# Designing a minibinder against L-rhamnose mutarotase

The target is L-rhamnose mutarotase from Bacteroides thetaiotaomicron.

Target sequence: MKREAFKMYLKPGYEAEYEKRHAAIWPELKALLSKNGVSDYSIYWDKETNILFAFQKTEGEGGSQDLGNTEIVQKWWDYMADIMEVNPDNSPVSIPLPEVFHMD

Starting binder sequence: SRQQRIRNLRKEIRSLQSRIKIRKEMIAQLKKMIKATSSKKDKRRYKIQLRAVKDRLASLKAQLVMKQAALAAALAQ

This is the structural model for those sequences.
Amino acid sequence: MKREAFKMYLKPGYEAEYEKRHAAIWPELKALLSKNGVSDYSIYWDKETNILFAFQKTEGEGGSQDLGNTEIVQKWWDYMADIMEVNPDNSPVSIPLPEVFHMD
Amino acid sequence: SRQQRIRNLRKEIRSLQSRIKIRKEMIAQLKKMIKATSSKKDKRRYKIQLRAVKDRLASLKAQLVMKQAALAAALAQ
Repeated sequence: MKREAFKMYLKPGYEAEYEKRHAAIWPELKALLSKNGVSDYSIYWDKETNILFAFQKTEGEGGSQDLGNTEIVQKWWDYMADIMEVNPDNSPVSIPLPEVFHMD
Repeated sequence: SRQQRIRNLRKEIRSLQSRIKIRKEMIAQLKKMIKATSSKKDKRRYKIQLRAVKDRLASLKAQLVMKQAALAAALAQ
């Protein structure tokens, strides 16, 4: 079990829309993430910088950001691309953050 | 091969141009939000965000210049 953190960049003015879309997260996407060992997935918004900070636990070789070869993740990325900074394949720009402290 | 290198450089240039366009649109939106808000706190945070997007844009533009120069060099071989 690994703990992973990364940051993403929200487009200006879209915090409420981001929250709304995740509140209605597609059941198939949620099932895929769980099936691929992703759990404890939280996303925090820093209002001052408009940066999204994500945290998750992973059991596999990768996390949520490594599932772009699946149809459902690609569809989710396409859906979210209008409100985020994205790469050409519509994956969100995602910067890994090293863990500097952990306490059980 | 030279032709494969040229194809790859052209693809990278198109990708950078698309990413640059996105950041320009974000800058325009932030400028609108700064002008429209009456909140000093919101204006301050939007200006912080605007500076950060401008810095990311500048990095992409520098990368584009480098890739365009590499393409020109490959075409001249």

Nothing here is measured: every structure and every outcome is a computed prediction.

## The binder's two helices

The first round changes S to R at position 15, in the binder's first helix, and R to V at position 45, in its second. The starting design has no reliable placement on the target, so neither old residue has a contact we can name. Could you check whether these mutations give the target a stronger partner than the starting design?

No, a weaker one is predicted. The variant has no reliable placement either, and the starting design remains the parent sequence, the best so far, on which the next round builds.

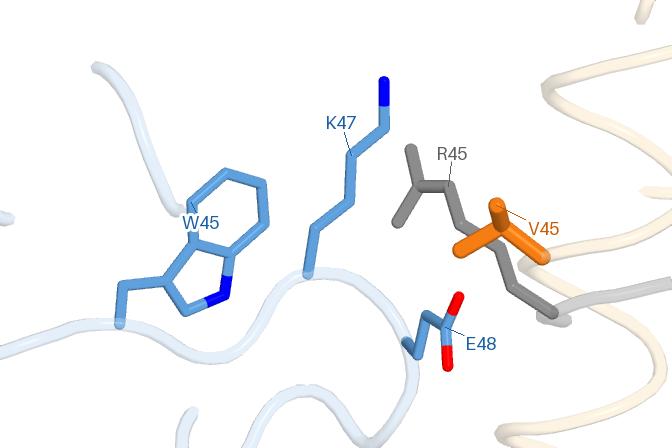
R to V at binder position 45, with the old side chain in gray, the new one in orange, and target W45, K47 and E48 in blue. The close-ups each come from a single predicted structure, whose polar contacts are dashed; some don't hold up in repeat predictions, and the text doesn't count them.

Next come M to F at position 33, in the first helix, and R to M at position 56, in the second, both without established contacts. Would this variant bind more weakly than the parent sequence, or more strongly?

More weakly, by the prediction. Adding an aromatic ring and removing a charge leaves the docking unsettled, and both mutations are dropped.

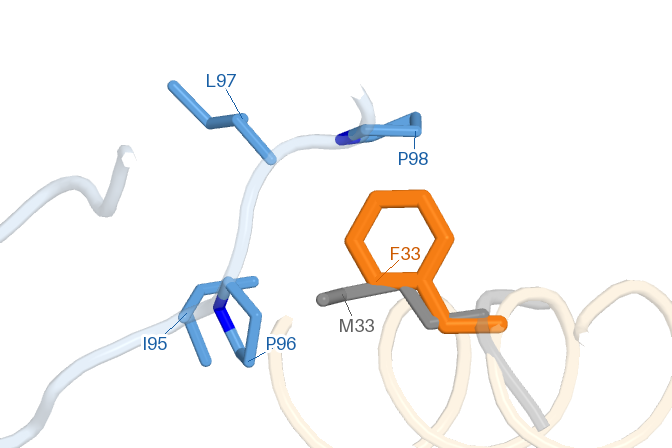
M to F at binder position 33, with target I95, P96, L97 and P98.

Now take R to F at positions 19 and 56, replacing a charged side chain of unknown contacts on each helix. Can you tell me whether this variant binds more tightly or more loosely than the parent sequence?

More loosely, the computation says. Phenylalanine generally pays when it has a nonpolar surface to lie against, and no dependable fit of that kind emerges.

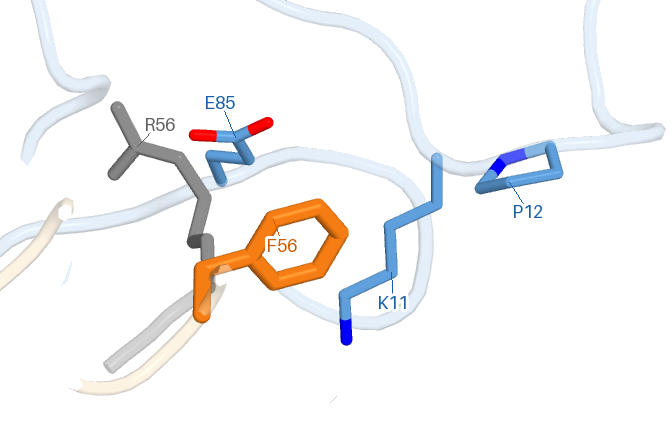
R to F at binder position 56, with target K11, P12 and E85.

This round puts an acid on each helix, again where no partners can be assigned: M to E at position 26 and R to E at position 45. Is binding better afterward, or not?

It is not; it is predicted to be worse. The binder is less positively charged but still lacks a definite site, so contacts cannot tell us why.

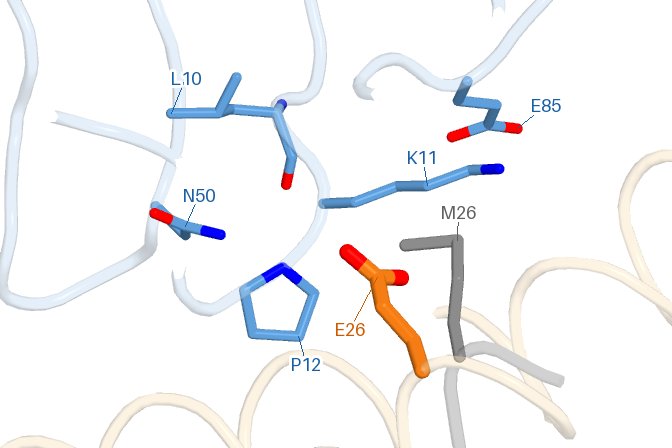
M to E at binder position 26, with target L10, K11, P12, N50 and E85.

Consider M to W at position 33 alone, exchanging a flexible side chain with no defined partner for the largest aromatic one. Does it improve binding, or is it a liability?

It is a predicted liability, and the placement stays uncertain. Both aromatics tried here have lost ground, though only tryptophan is tested by itself.

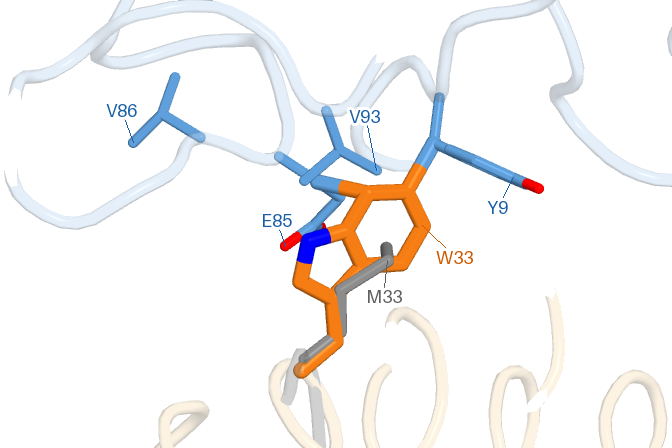
M to W at binder position 33, with target Y9, E85, V86 and V93.

Back in the middle of the first helix, where contacts remain undefined, we have M to H at position 26. Does that give the target a stronger partner than the parent sequence?

No, a weaker one, as modelled. The polar ring brings no trustworthy docking, and methionine stays.

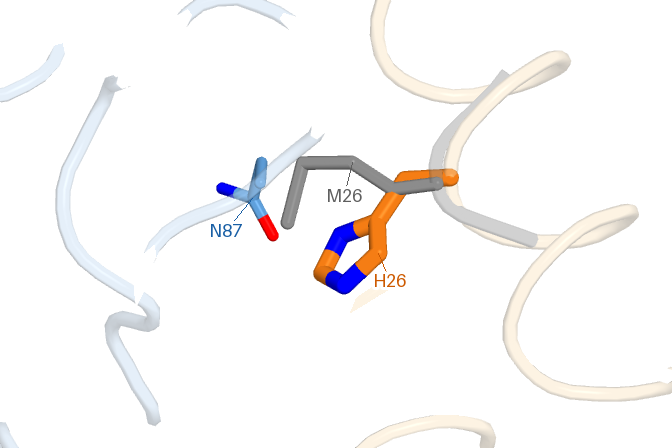
M to H at binder position 26, with target N87.

Two polar residues without assigned contacts now grow longer: S to Q at position 15, in the first helix, and D to E at position 42, in the second. Would binding be weaker or stronger?

Weaker, the prediction suggests. With no settled complex to inspect, we cannot divide the blame between them.

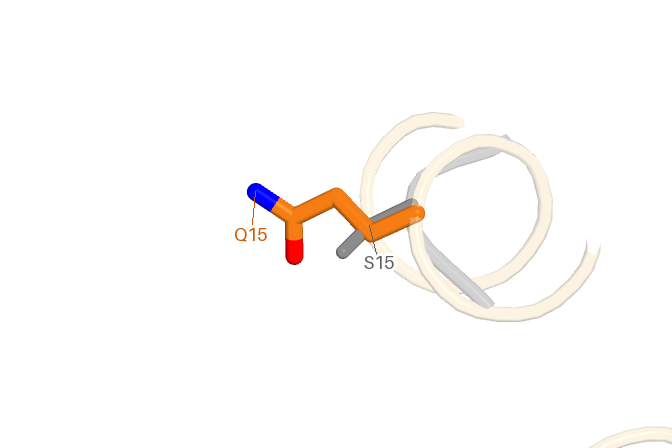
S to Q at binder position 15, with no target residue near enough to draw.

What about M to K at position 26, which keeps a long side chain at this still unplaced position but adds a positive tip? Does the variant hold the target more tightly or more loosely than the parent sequence?

More loosely, unfortunately, in the prediction, and again without a clear site. Glutamate, histidine and lysine have all appeared here in losing variants, which may reflect a preference for a nonpolar side chain.

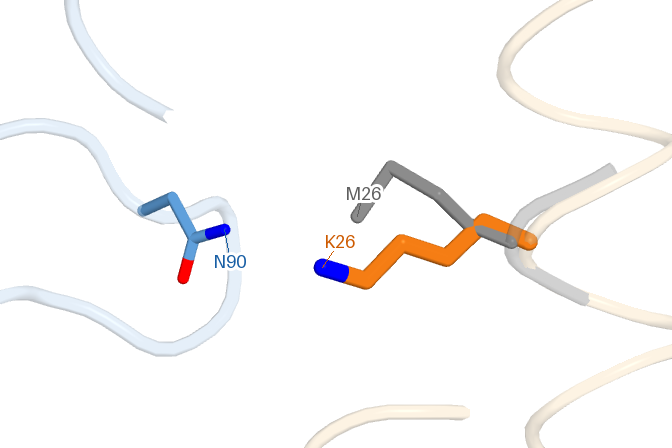
M to K at binder position 26, with target N90.

## Along the first helix

The next mutations are S to N at position 18 and R to N at position 23, both in the first helix and neither with a known partner. Is binding better after these, or not?

Better, yes, and by a large predicted margin. The binder now docks convincingly on a site made mostly of target loops. Its N18 forms a hydrogen bond to the backbone of target V86 and rests against target P88, while its N23 forms a hydrogen bond to target E85.

Short amide side chains plausibly suit this loop because they can meet its exposed polar groups with little flexibility to lose. Since the mutations arrive together, neither gets sole credit. Both enter the parent sequence.

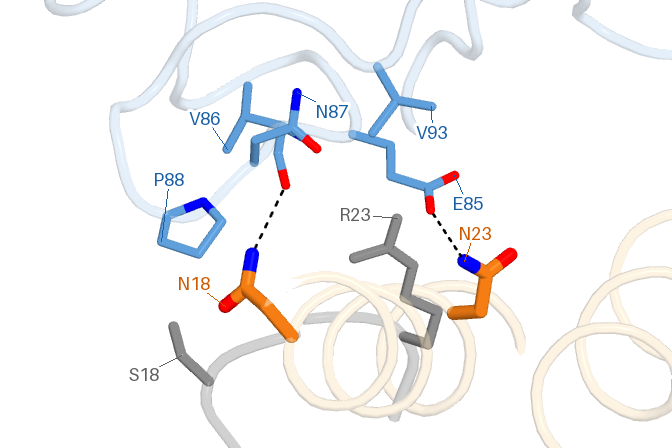
S to N at binder position 18 and R to N at position 23, with target E85, V86, N87, P88 and V93.

Binder K21 lies between those asparagines in sequence but makes no lasting contact with the target. Does K to R at position 21 improve binding, or is it a liability?

Neither; it is predicted to be about neutral. The arginine finds no steady partner, which probably explains why. Elsewhere, binder M33 gains contact with target G13, and binder K41 comes near the like charge of target K47. The mutation is not kept.

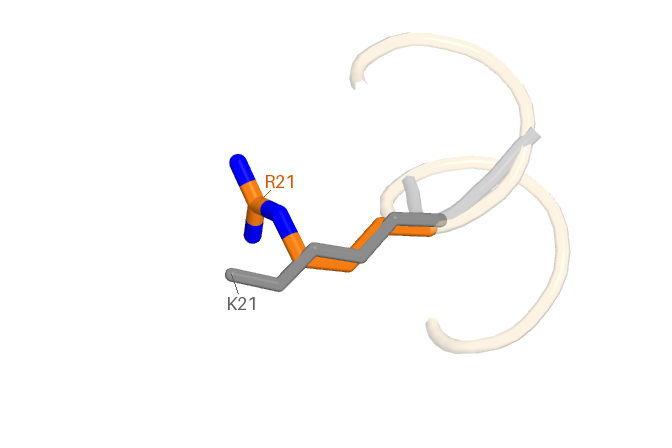
K to R at binder position 21, with no target residue near enough to draw.

Binder N23 hydrogen bonds to target E85, and binder M33 lies against target P12. Could you work out whether N to H at position 23, with M to S at position 33, gives the target a stronger partner?

No, a far weaker one is predicted, and the docking becomes uncertain again. Histidine may not reproduce the amide's bonding geometry, and serine is probably too small and polar to cover the proline. Either could be responsible, and the parent sequence stands.

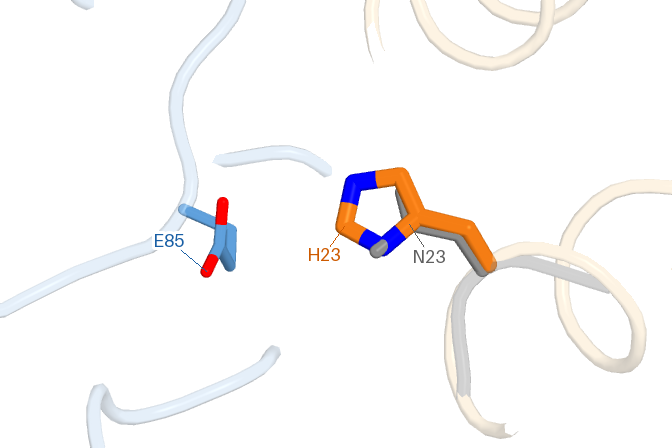
N to H at binder position 23, with target E85.

Now pair K to R at position 21 with Q to K at position 29. Binder K21 has no regular partner, and binder Q29 only grazes target P12. Would this variant bind more weakly than the parent sequence, or more strongly?

More strongly, according to the prediction. Binder R21 still holds nothing, but K29 lies against target P12 and hydrogen bonds to its backbone. Lysine seems suited to both jobs, with a hydrocarbon stem for the ring and an amino group for the carbonyl. Because the mutation at position 21 is about neutral alone, K29 is the likelier source of the gain. Both are carried forward.

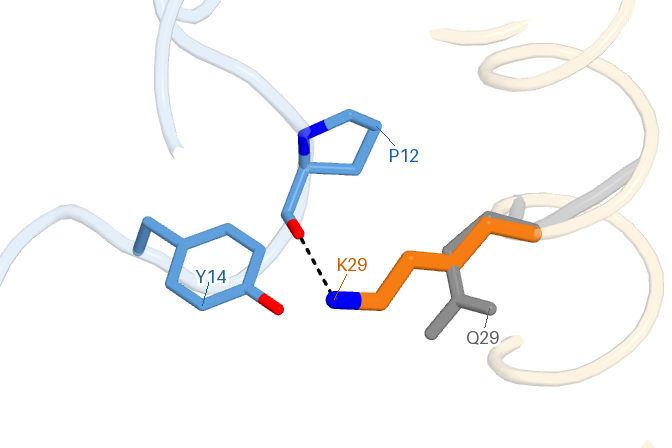
Q to K at binder position 29, with target P12 and Y14.

Earlier in the same helix, binder S15 makes a hydrogen bond to target N87. Would you tell me whether S to Q at position 15, this time by itself, makes binding tighter or looser?

Neither; it is expected to bind about as well. The glutamine gives up that bond and just brushes target P88, suggesting that the serine's bond is not essential. The parent sequence keeps serine.

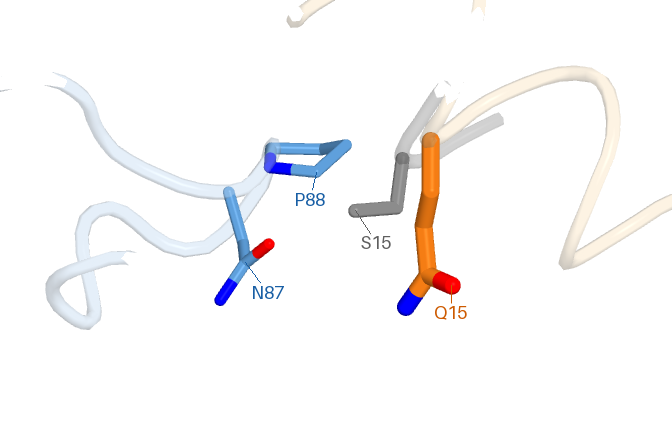
S to Q at binder position 15, with target N87 and P88.

## Around target E85 and P12

On the binder's second helix, L60 makes only glancing contact with target E85. Is binding better after L to V at position 60, or not?

Better, yes, as computed. The valine has no persistent contact with the target, so the contacts do not explain the gain. A smaller side chain might leave more room around the target glutamate, but that is conjecture. V60 joins the parent sequence.

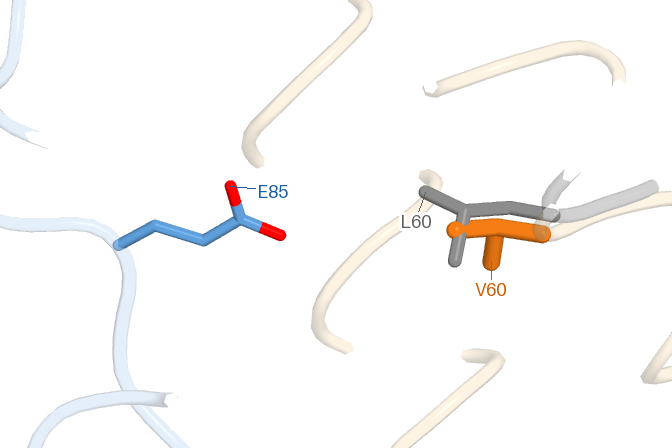
L to V at binder position 60, with target E85.

In the first helix, binder M26 rests on target K11 and P12, while binder K29 touches that proline and bonds to its backbone. Do M to E at position 26 and K to V at position 29 improve binding, or are they a liability?

They are a severe predicted liability, and the binder loses its defined placement. Glutamate probably puts a charge where nonpolar packing is wanted, in line with the earlier rounds at position 26, and valine's side chain cannot donate a hydrogen bond. We cannot separate the two effects, and neither mutation is kept.

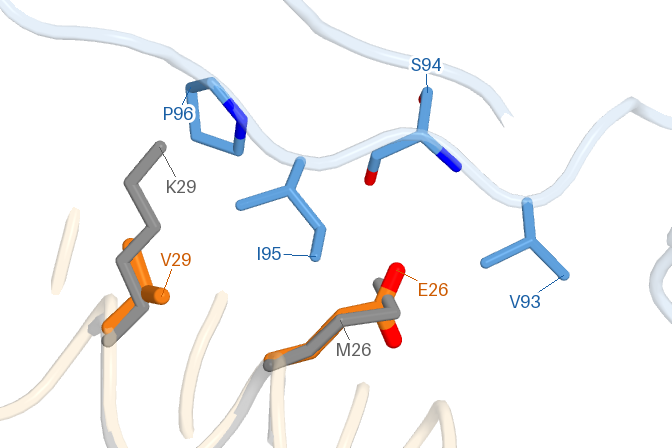
M to E at binder position 26 and K to V at position 29, with target V93, S94, I95 and P96.

## The face of the second helix

Binder Q49 hydrogen bonds to the backbone of target K47 and sits against target T49 and N50. Can you judge whether Q to E at position 49 gives the target a stronger partner than the parent sequence?

No, a much weaker one in the model, with no dependable docking left. The shape hardly changes, but a carboxylate cannot donate a hydrogen bond as an amide can. Its charge may also be unwelcome near target E48. Glutamine stays.

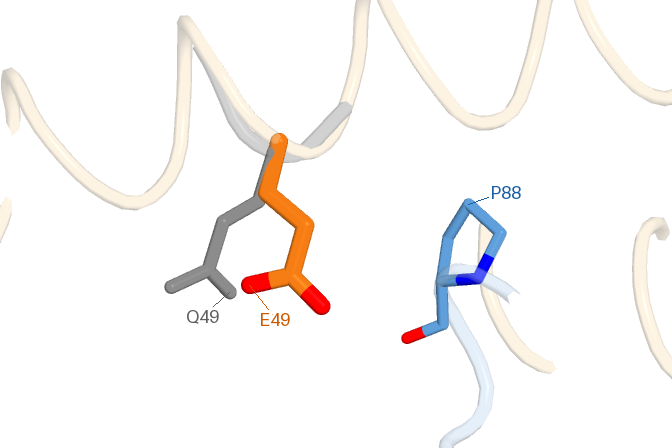
Q to E at binder position 49, with target P88.

Binder R56 lies against target Y9 and forms a salt bridge with target E85. Would R to Y at position 56 make binding weaker or stronger?

Far weaker, by the prediction, and the complex is no longer well defined. Tyrosine offers a packing surface but no positive charge, so loss of the salt bridge is a likely cause. The earlier methionine and phenylalanine variants fit that reading, though each carries a second mutation and comes from an undocked design. Arginine is retained.

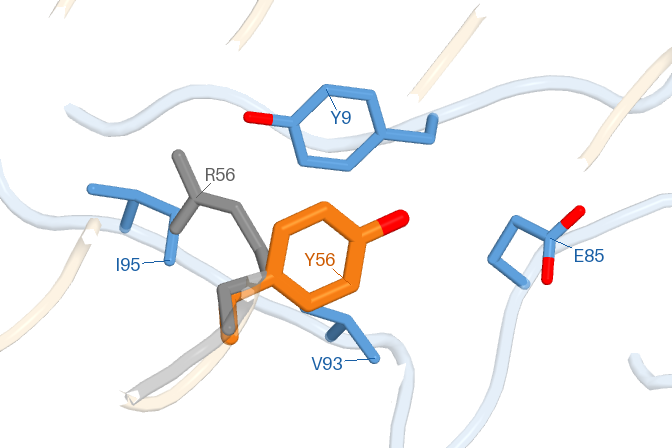
R to Y at binder position 56, with target Y9, E85, V93 and I95.

## The whole interface

The best design carries S to N at position 18, K to R at position 21, R to N at position 23, Q to K at position 29 and L to V at position 60. It is predicted to bind far better than the starting design, with a confidently modelled interface.

Final binder sequence: SRQQRIRNLRKEIRSLQNRIRINKEMIAKLKKMIKATSSKKDKRRYKIQLRAVKDRLASVKAQLVMKQAALAAALAQ

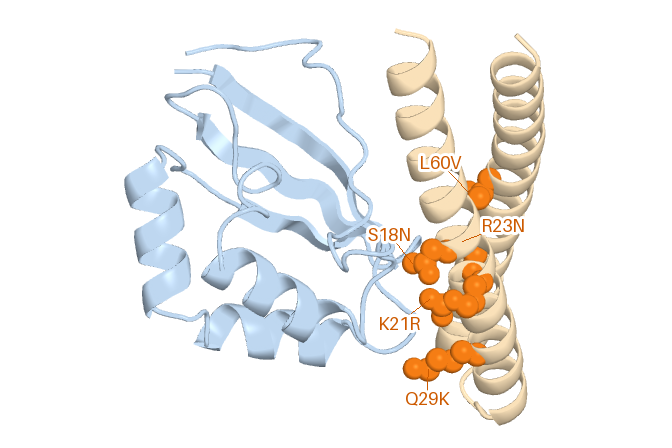
The final complex, with the target in pale blue, the binder in pale orange, and side chains that differ from the start as orange spheres.

So what does this target want? Along its loop from E85 to P88, the predictions favor compact hydrogen bonding side chains, namely asparagines at binder positions 18 and 23. They also favor positive charge around target E85, which forms salt bridges with binder R19 and R56, while binder I22 supplies nonpolar contact with target E85 and V86.

At target P12, the favored surface is largely aliphatic: binder M26, L30 and M33, with K29 reaching the backbone. Near target K47, the predictions favor a neutral amide at binder position 49. Beside it, binder I48 leans on target E48 and binder R45 pairs with target E15.

Binder positions 15 and 21 tolerate the mild changes tried in the docked design, and valine is preferred to leucine at position 60. The predictions argue against an acid at position 49 or the loss of arginine at position 56. Less certainly, they also disfavor polar residues at position 26 and replacing the residues at positions 23, 29 and 33 that meet the target's loops.